Biochemist: The target is profilin from the Elliptochloris clade: MAEPSEQIGTTESSTNSTVAAGAQQKLSDCSRVLVFDSSGHVLHSTFVVRRDELPALASCVGDRDTAVRNGLVVEGQHFEVHRHHPPLVYGRGSLGLAPEFSEGAAVCAVDRGPAGLPVYAIVTYRMPHVSARVVPLLQEFCREYLQG

The starting minibinder is: QEAEEELERLKEEFYKLASQIPKSDNWKEIERKLLDVFKKKRKLLKKMGDGDKKKKVERAFYEAQDDYYFPPQ

Computed backbone of the complex, before any changes:
């Protein structure tokens, strides 16, 4: 084992490095950041990705009824969907704790990313960072760093 | 009673403060004020008896954190 692990595919590493730099610039206050494309390729992640969670995260923007029914799942953690307005979906973790200790989650979809495929950016965040600030930052990040 | 009225004022203050964040360069101070709102809420709720009223207030603040619409860019 080695940390950080070297990714296979050196051509992709320059795109991944640009996405990582953008995330550091725009999303550094977020607890978790994940960016992946519709083929399942991970462009950037601040945590160990559970690949079985990716299909639902990719489909949630285009399928409101399923997203609201099932919520979002990141690292096995469930988030209620509170707003579904493509290209955005966002909400908050279960009400097991006082509201100020709950964690927010947001997804933004990009129709055509750097490789011409749909791309999805997911963040989670905690107080003092709120959806009113984080969601616009996520939108700006996607517009500035993920458009193909 | 008076605690319930103050909790309603705190909820309205939360909405007002959060609505200012997208338009403000001073967002860090606003986030600090939101923390103060939650601290005051927590103190008031400790004085109330356990029950549906507390749960309702907590649910309202939980939902208020995401009660924003952002138009497409």
């Amino acid at each position: 084992m080695a940390e950080p692990s070297e990714q296979i595919g050196t051509t992709e590493s320059s795109t991944n490095s640009t996405v990582a730099a953008g995330a550091q610039q725009k999303l550094s206050d977020c607890s978790r950041v994940l960016v992946f494309d519709s083929s399942g390729h991970v462009l950037h992640s601040t945590f160990v990705v559970r690949r079985d969670e990716l299909p639902a995260l990719a489909s949630c923007v285009g399928d409101r009824d399923t997203a609201v029914r099932n919520g979002l799942v990141v690292e096995g953690q469930h988030f209620e969907v509170h707003r579904h307005h493509p290209p955005l979906v966002y909400g908050r973790g279960s009400l097991g704790l006082a509201p100020e200790f709950s964690e927010g989650a947001a997804v933004c979809a990009v129709d055509r990313g750097p490789a011409g495929l749909p791309v999805y950016a997911i963040v989670t965040y905690r107080m003092p960072h709120v959806s009113a600030r984080v969601v616009p930052l996520l939108q700006e990040f996607c517009r500035e760093y993920l458009q193909g | 009673q008076e605690a319930e009225e103050e909790l309603e004022r705190l909820k309205e203050e939360f909405y007002k403060l959060a609505s200012q964040i997208p338009k403000s360069d001073n967002w860090k101070e606003i986030e600090r004020k939101l923390l103060d709102v939650f601290k005051k809420k927590r103190k008031l709720l400790k004085k109330m008896g356990d029950g549906d009223k507390k749960k309702k207030v907590e649910r309202a603040f939980y939902e208020a954190q995401d009660d924003y619409y952002f138009p497409p860019q």

Structural biologist: All structures and binding changes here are computed, not measured.

Biochemist: With that binder as our template, is the L35Y+Q65E design a stronger binder?

Structural biologist: No, it's predicted to be far weaker. In the template, L35 rests on target M127 and P128, and Q65 hydrogen-bonds to target P99's backbone. The variant has no reliable placement to compare.

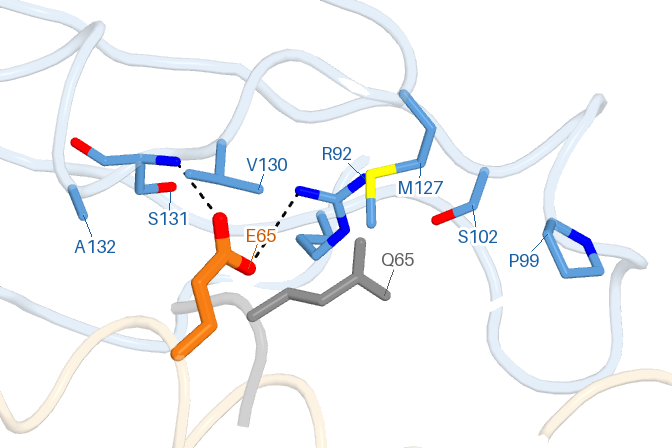
Q65E near target R92 and P99, with the old side chain gray, the new orange and target residues blue. Only one of the repeated predictions is pictured each time, with dashes for its possible hydrogen bonds; the discussion ignores those that don't recur across predictions.

Biochemist: Does K41R+E58K improve complementarity?

Structural biologist: No, predicted binding worsens sharply. Arginine keeps K41's charge but loses its salt bridge to target E100. Binder positions 58, 62 and 65 also lose contacts with target P99.

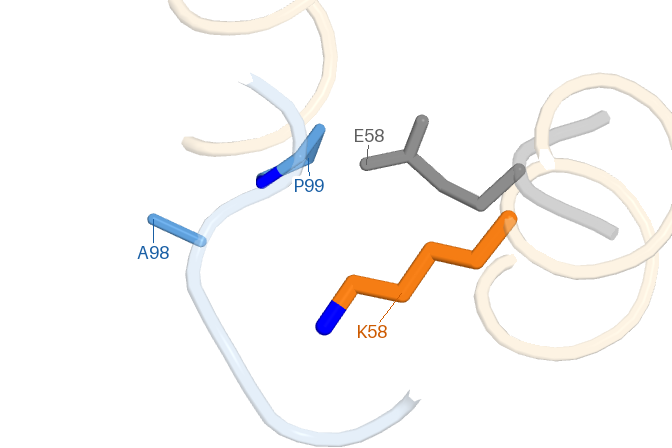
E58K beside target A98 and P99.

Biochemist: How would binding shift with I21V+L35T?

Structural biologist: It's expected to weaken greatly. Valine keeps target R133 but loses A132, and threonine only grazes target M127 and P128. Both may be too short.

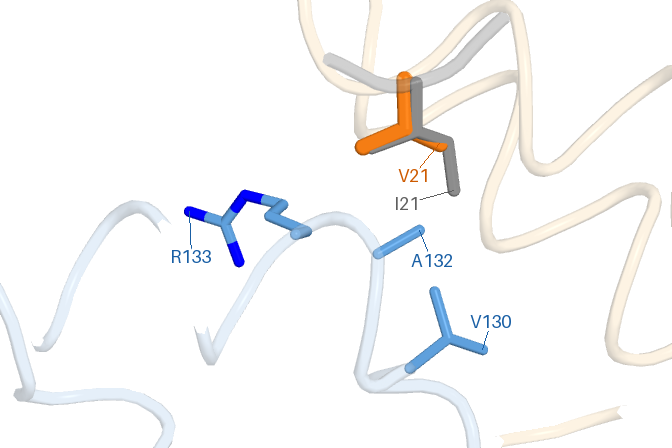
I21V beside target A132 and R133.

Biochemist: Is A18E+L35M predicted to improve on the template?

Structural biologist: No, it's a large step backward. A18 skims target A132, where a charge might fit poorly, but no dependable arrangement emerges to explain either edit.

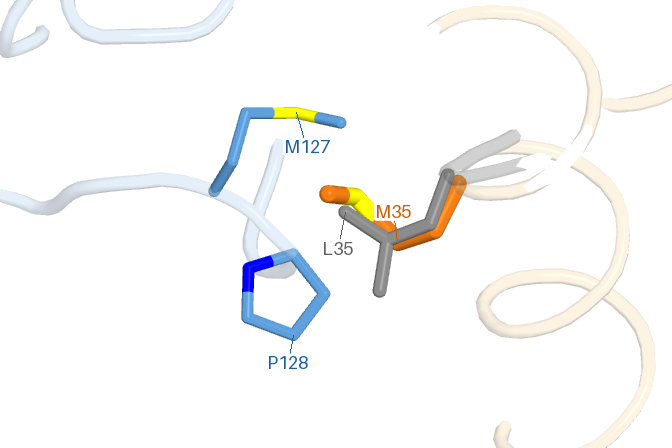
L35M overlaid on the template's pose, near target M127 and P128.

Biochemist: Is Y62M+D66S a stronger binder?

Structural biologist: No, it's modelled as much weaker. Methionine loses tyrosine's hydrogen bonds to the backbone of target R92 and G93. Serine still bonds to target H82, but gives up aspartate's salt bridge to R92 and bond to S131.

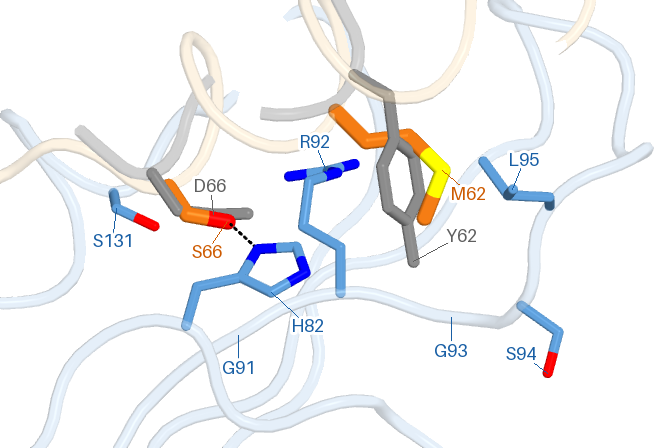
Y62M+D66S among target H82, R92 and S131.

Biochemist: Does Q65Y+D67W improve the fit?

Structural biologist: No, computed binding worsens greatly. Both edits add bulk, and tryptophan removes the charge that pairs with target R83. The new contacts are uncertain.

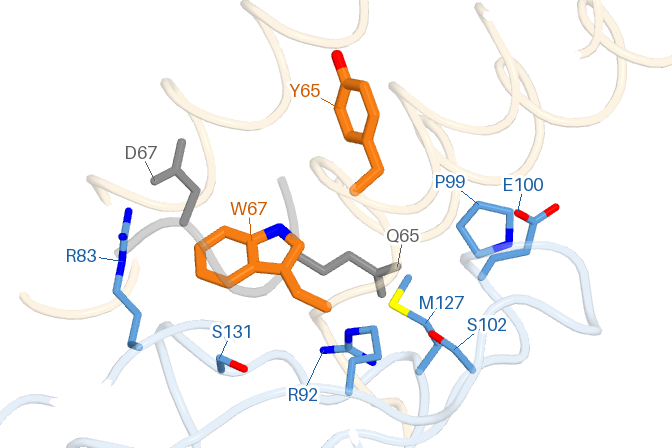
Q65Y+D67W overlaid on the template's pose, near target R83 and R92.

Biochemist: What would E31Y+D66H do to binding?

Structural biologist: The prediction is a steep drop. The original acids form salt bridges with target R133 and R92, respectively. Losing them plausibly hurts, though the variant can't be reliably placed.

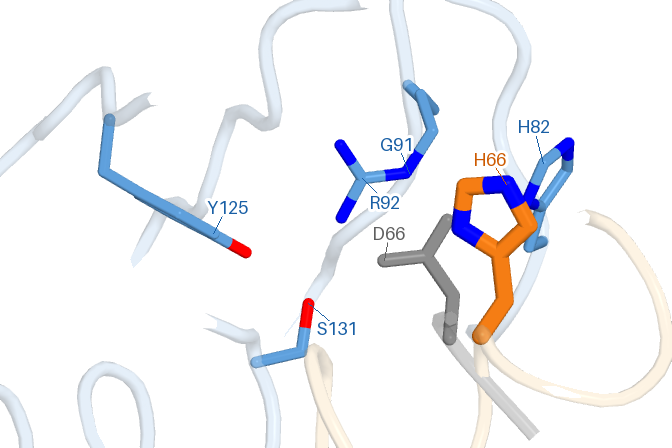
D66H overlaid on the template's pose, near target H82 and R92.

Biochemist: Is A18Y+Y68I an improvement?

Structural biologist: No, it's a major predicted setback. Template Y68 lies against target A132, and its backbone bonds to target Y90. The variant's position is too uncertain to reveal the cause.

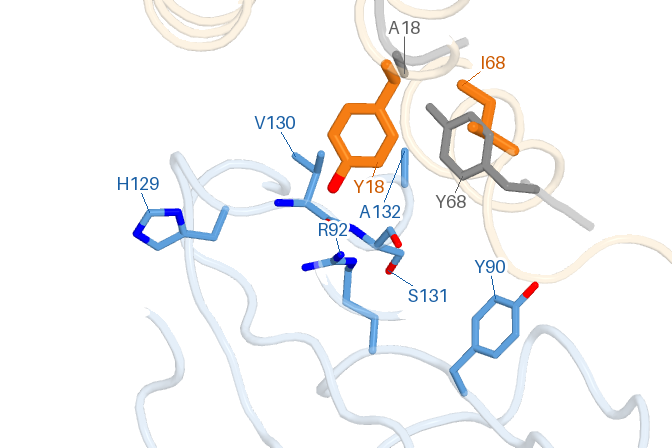
A18Y+Y68I overlaid on the template's pose, near target Y90 and A132.

Biochemist: Does A18L+L34F bind more strongly?

Structural biologist: No, it's predicted to be weaker. L18 hardly reaches the target, and F34 meets target V130 as leucine does. Binder E31 loses packing against target H129 while binder Q65 gains contacts, so the explanation is unclear.

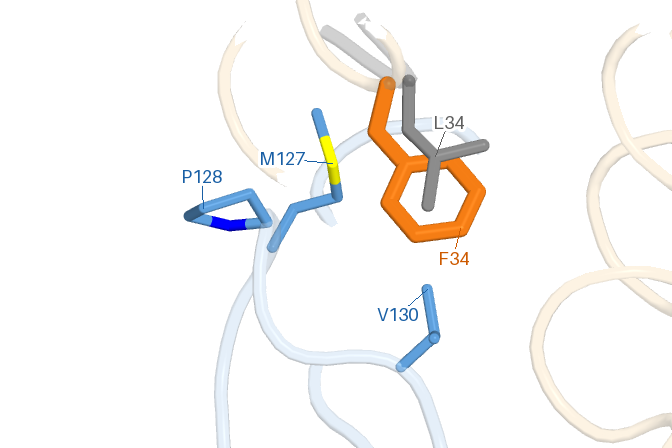
L34F beside target M127, P128 and V130.

Biochemist: Does D66Q+Y69S improve complementarity?

Structural biologist: No, modelled binding is far worse. The edits remove the charge facing target R92 and the ring against target H85. Either could matter, but the new geometry is unresolved.

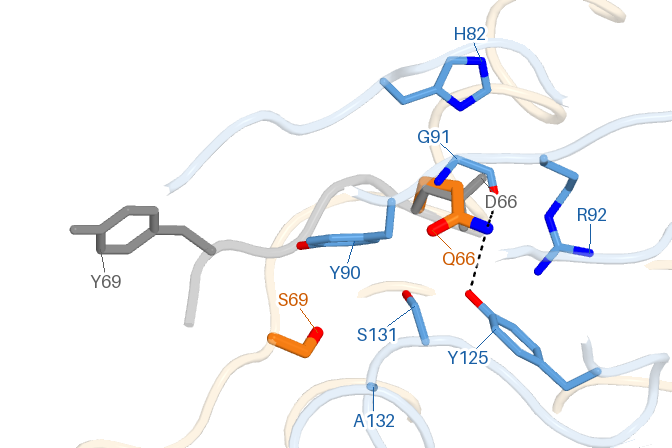
D66Q+Y69S near target H82, Y90 and R92.

Biochemist: How would binding shift with W27Y+Y62F?

Structural biologist: It's expected to strengthen, and this becomes the template. Y27 keeps tryptophan's packing against target R133 and adds a hydrogen bond to it. F62 loses tyrosine's hydrogen bonds but retains its packing, including target H82, R92 and P99. The hydroxyl there seems dispensable, though neither edit is tested alone.

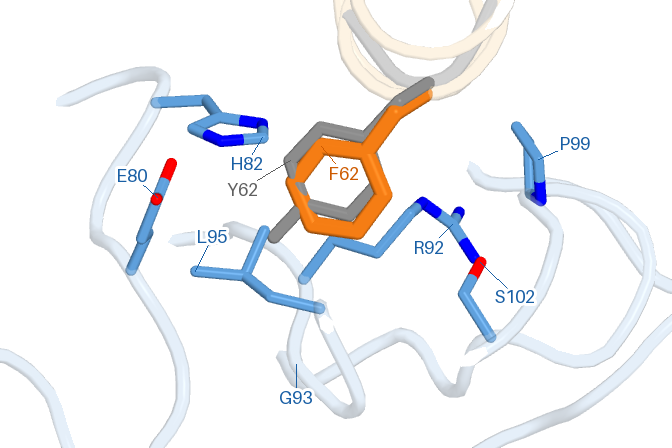
Y62F among target H82, R92 and P99.

Biochemist: Is L34A+Q65M predicted to beat this template?

Structural biologist: No, it's roughly equal, so the template stays. Alanine loses target V130, while methionine trades glutamine's side-chain hydrogen bonds for packing against target P99 and M127. A loss and a gain may cancel.

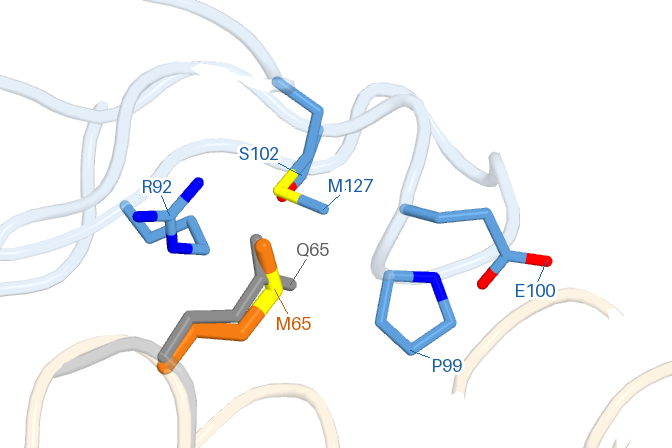
Q65M among target R92, P99 and M127.

Biochemist: Is Y68W+F70P a stronger binder?

Structural biologist: No, it's computed to be weaker. Proline abandons F70's contacts with target Y90, A132, V135 and P136. W68 covers part of that hydrophobic patch, apparently without making up the loss.

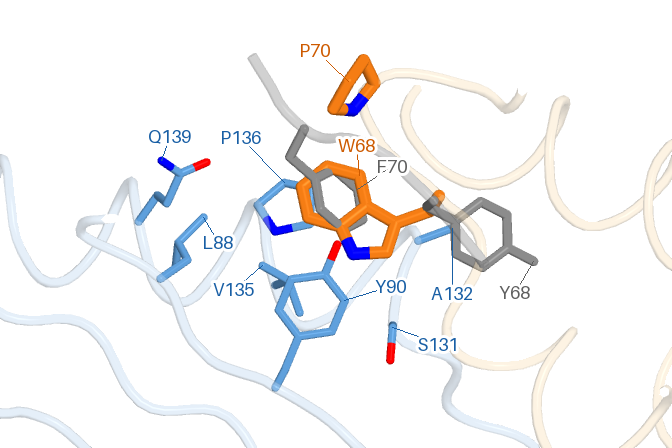
Y68W+F70P near target Y90, V135 and P136.

Biochemist: Does F62L+Q65H improve the fit?

Structural biologist: No, predicted binding falls sharply. Of phenylalanine's partners, leucine keeps only target R92, suggesting that a broad ring suits this site. Histidine still bonds to target R92 but loses the bond to P99's backbone.

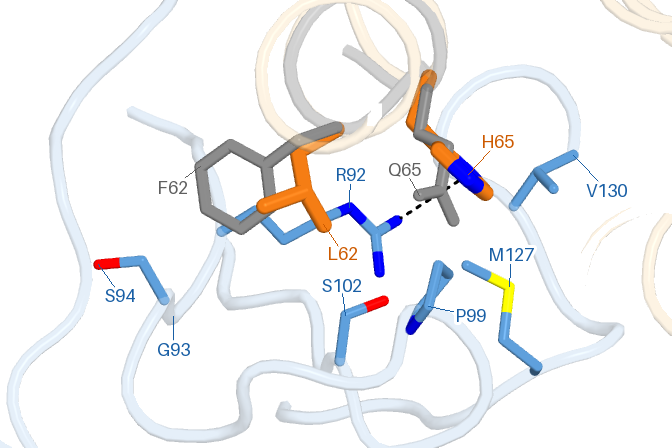
F62L+Q65H near target R92, P99 and M127.

Biochemist: How would binding respond to Y27F+F62A?

Structural biologist: It's expected to weaken greatly. Lacking the hydroxyl, F27 touches target R133 without hydrogen bonding. A62 merely brushes target H82 and R92, probably leaving the ring's space unfilled.

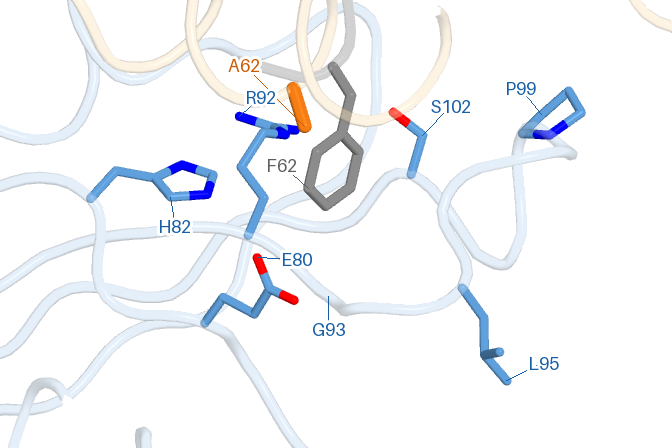
F62A among target H82, R92 and P99.

Biochemist: Is R42F+E58Q an improvement on the template?

Structural biologist: No, it's predicted to be far worse. F42 contacts target A98 and P99, but the salt bridges from binder positions 41 and 42 to target E100 vanish. Q58 removes a like charge near that glutamate, yet loses its packing against target P99.

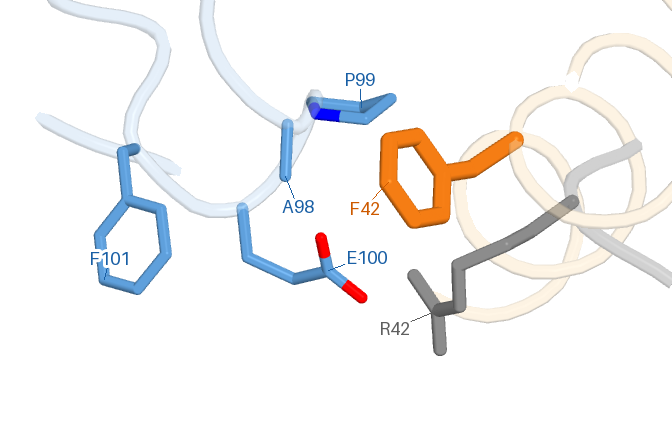
R42F beside target A98, P99 and E100.

Biochemist: Is A18D+Q65S a stronger binder?

Structural biologist: No, it's modelled as far weaker. Serine may be too short for glutamine's bonds to target R92 and P99, and aspartate adds charge at the interface's edge. Without a trustworthy placement, that remains conjecture.

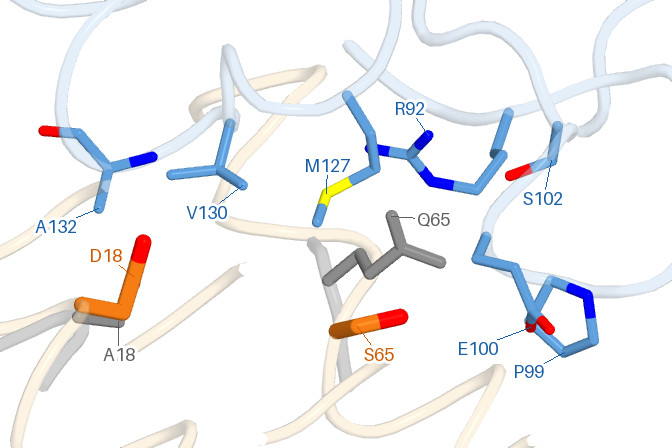
A18D+Q65S overlaid on the template's pose, near target R92, P99 and A132.

Biochemist: Does Q65M+P72A improve complementarity?

Structural biologist: Yes, predicted binding improves, making this the template. Flexible, nonpolar M65 gives up hydrogen bonds and nestles against target R92, P99 and M127, while A72 just grazes target Q139. Compared with L34A+Q65M, keeping binder L34 may let methionine pay off, though P72A could also contribute.

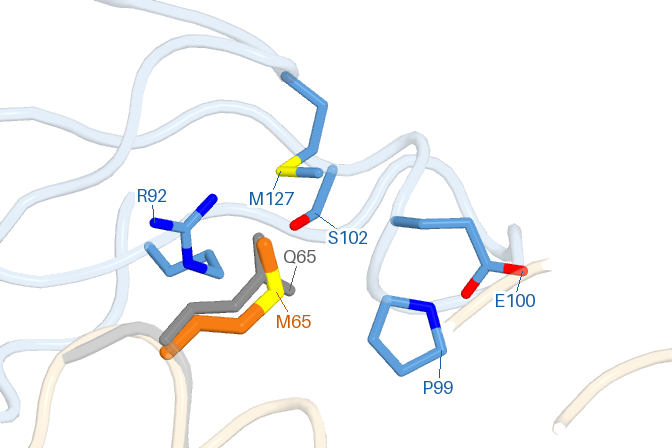
Q65M beside target R92, P99 and M127.

Biochemist: How would binding shift with D66E+F70I?

Structural biologist: It's expected to weaken. The longer E66 keeps the salt bridge to target R92 but loses the hydrogen bond to H82. I70 makes no lasting contact, leaving the patch around target V135. Either could be responsible.

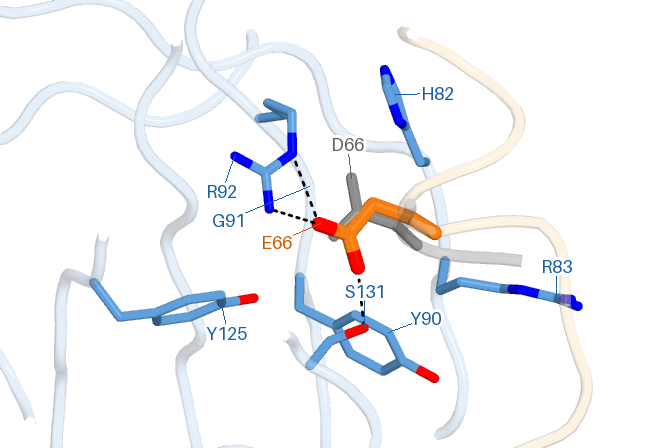
D66E among target H82, R92 and S131.

Biochemist: Which design is best overall?

Structural biologist: The one carrying W27Y+Y62F+Q65M+P72A, predicted to bind far better than the start: QEAEEELERLKEEFYKLASQIPKSDNYKEIERKLLDVFKKKRKLLKKMGDGDKKKKVERAFFEAMDDYYFPAQ

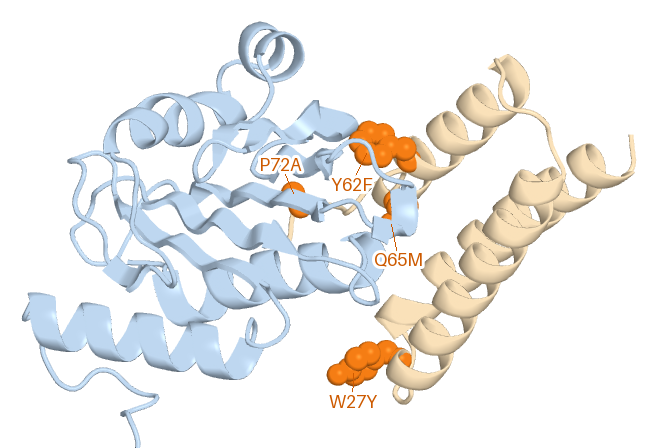
The final complex, with the target pale blue, the binder pale orange and side chains changed from the start as orange spheres.

Biochemist: What does this target want from a binder?

Structural biologist: The predictions favor a core on the binder's third helix: an aromatic ring at 62, methionine at 65 and aspartate at 66, all gathered around target R92. They also favor tyrosine at 27 against target R133, leucines at 34 and 35 along target M127, P128 and V130, and phenylalanine at 70 on the patch around target V135. Opposite charges complete the interface, with binder K41 and R42 facing target E100, and binder D67 facing target R83.

They disfavor replacing the rings at 62 or 70 with smaller side chains, disturbing those salt bridges even with similar residues, substituting binder L35 or enlarging binder A18. Since the edits all come in pairs, each single-position preference remains an inference.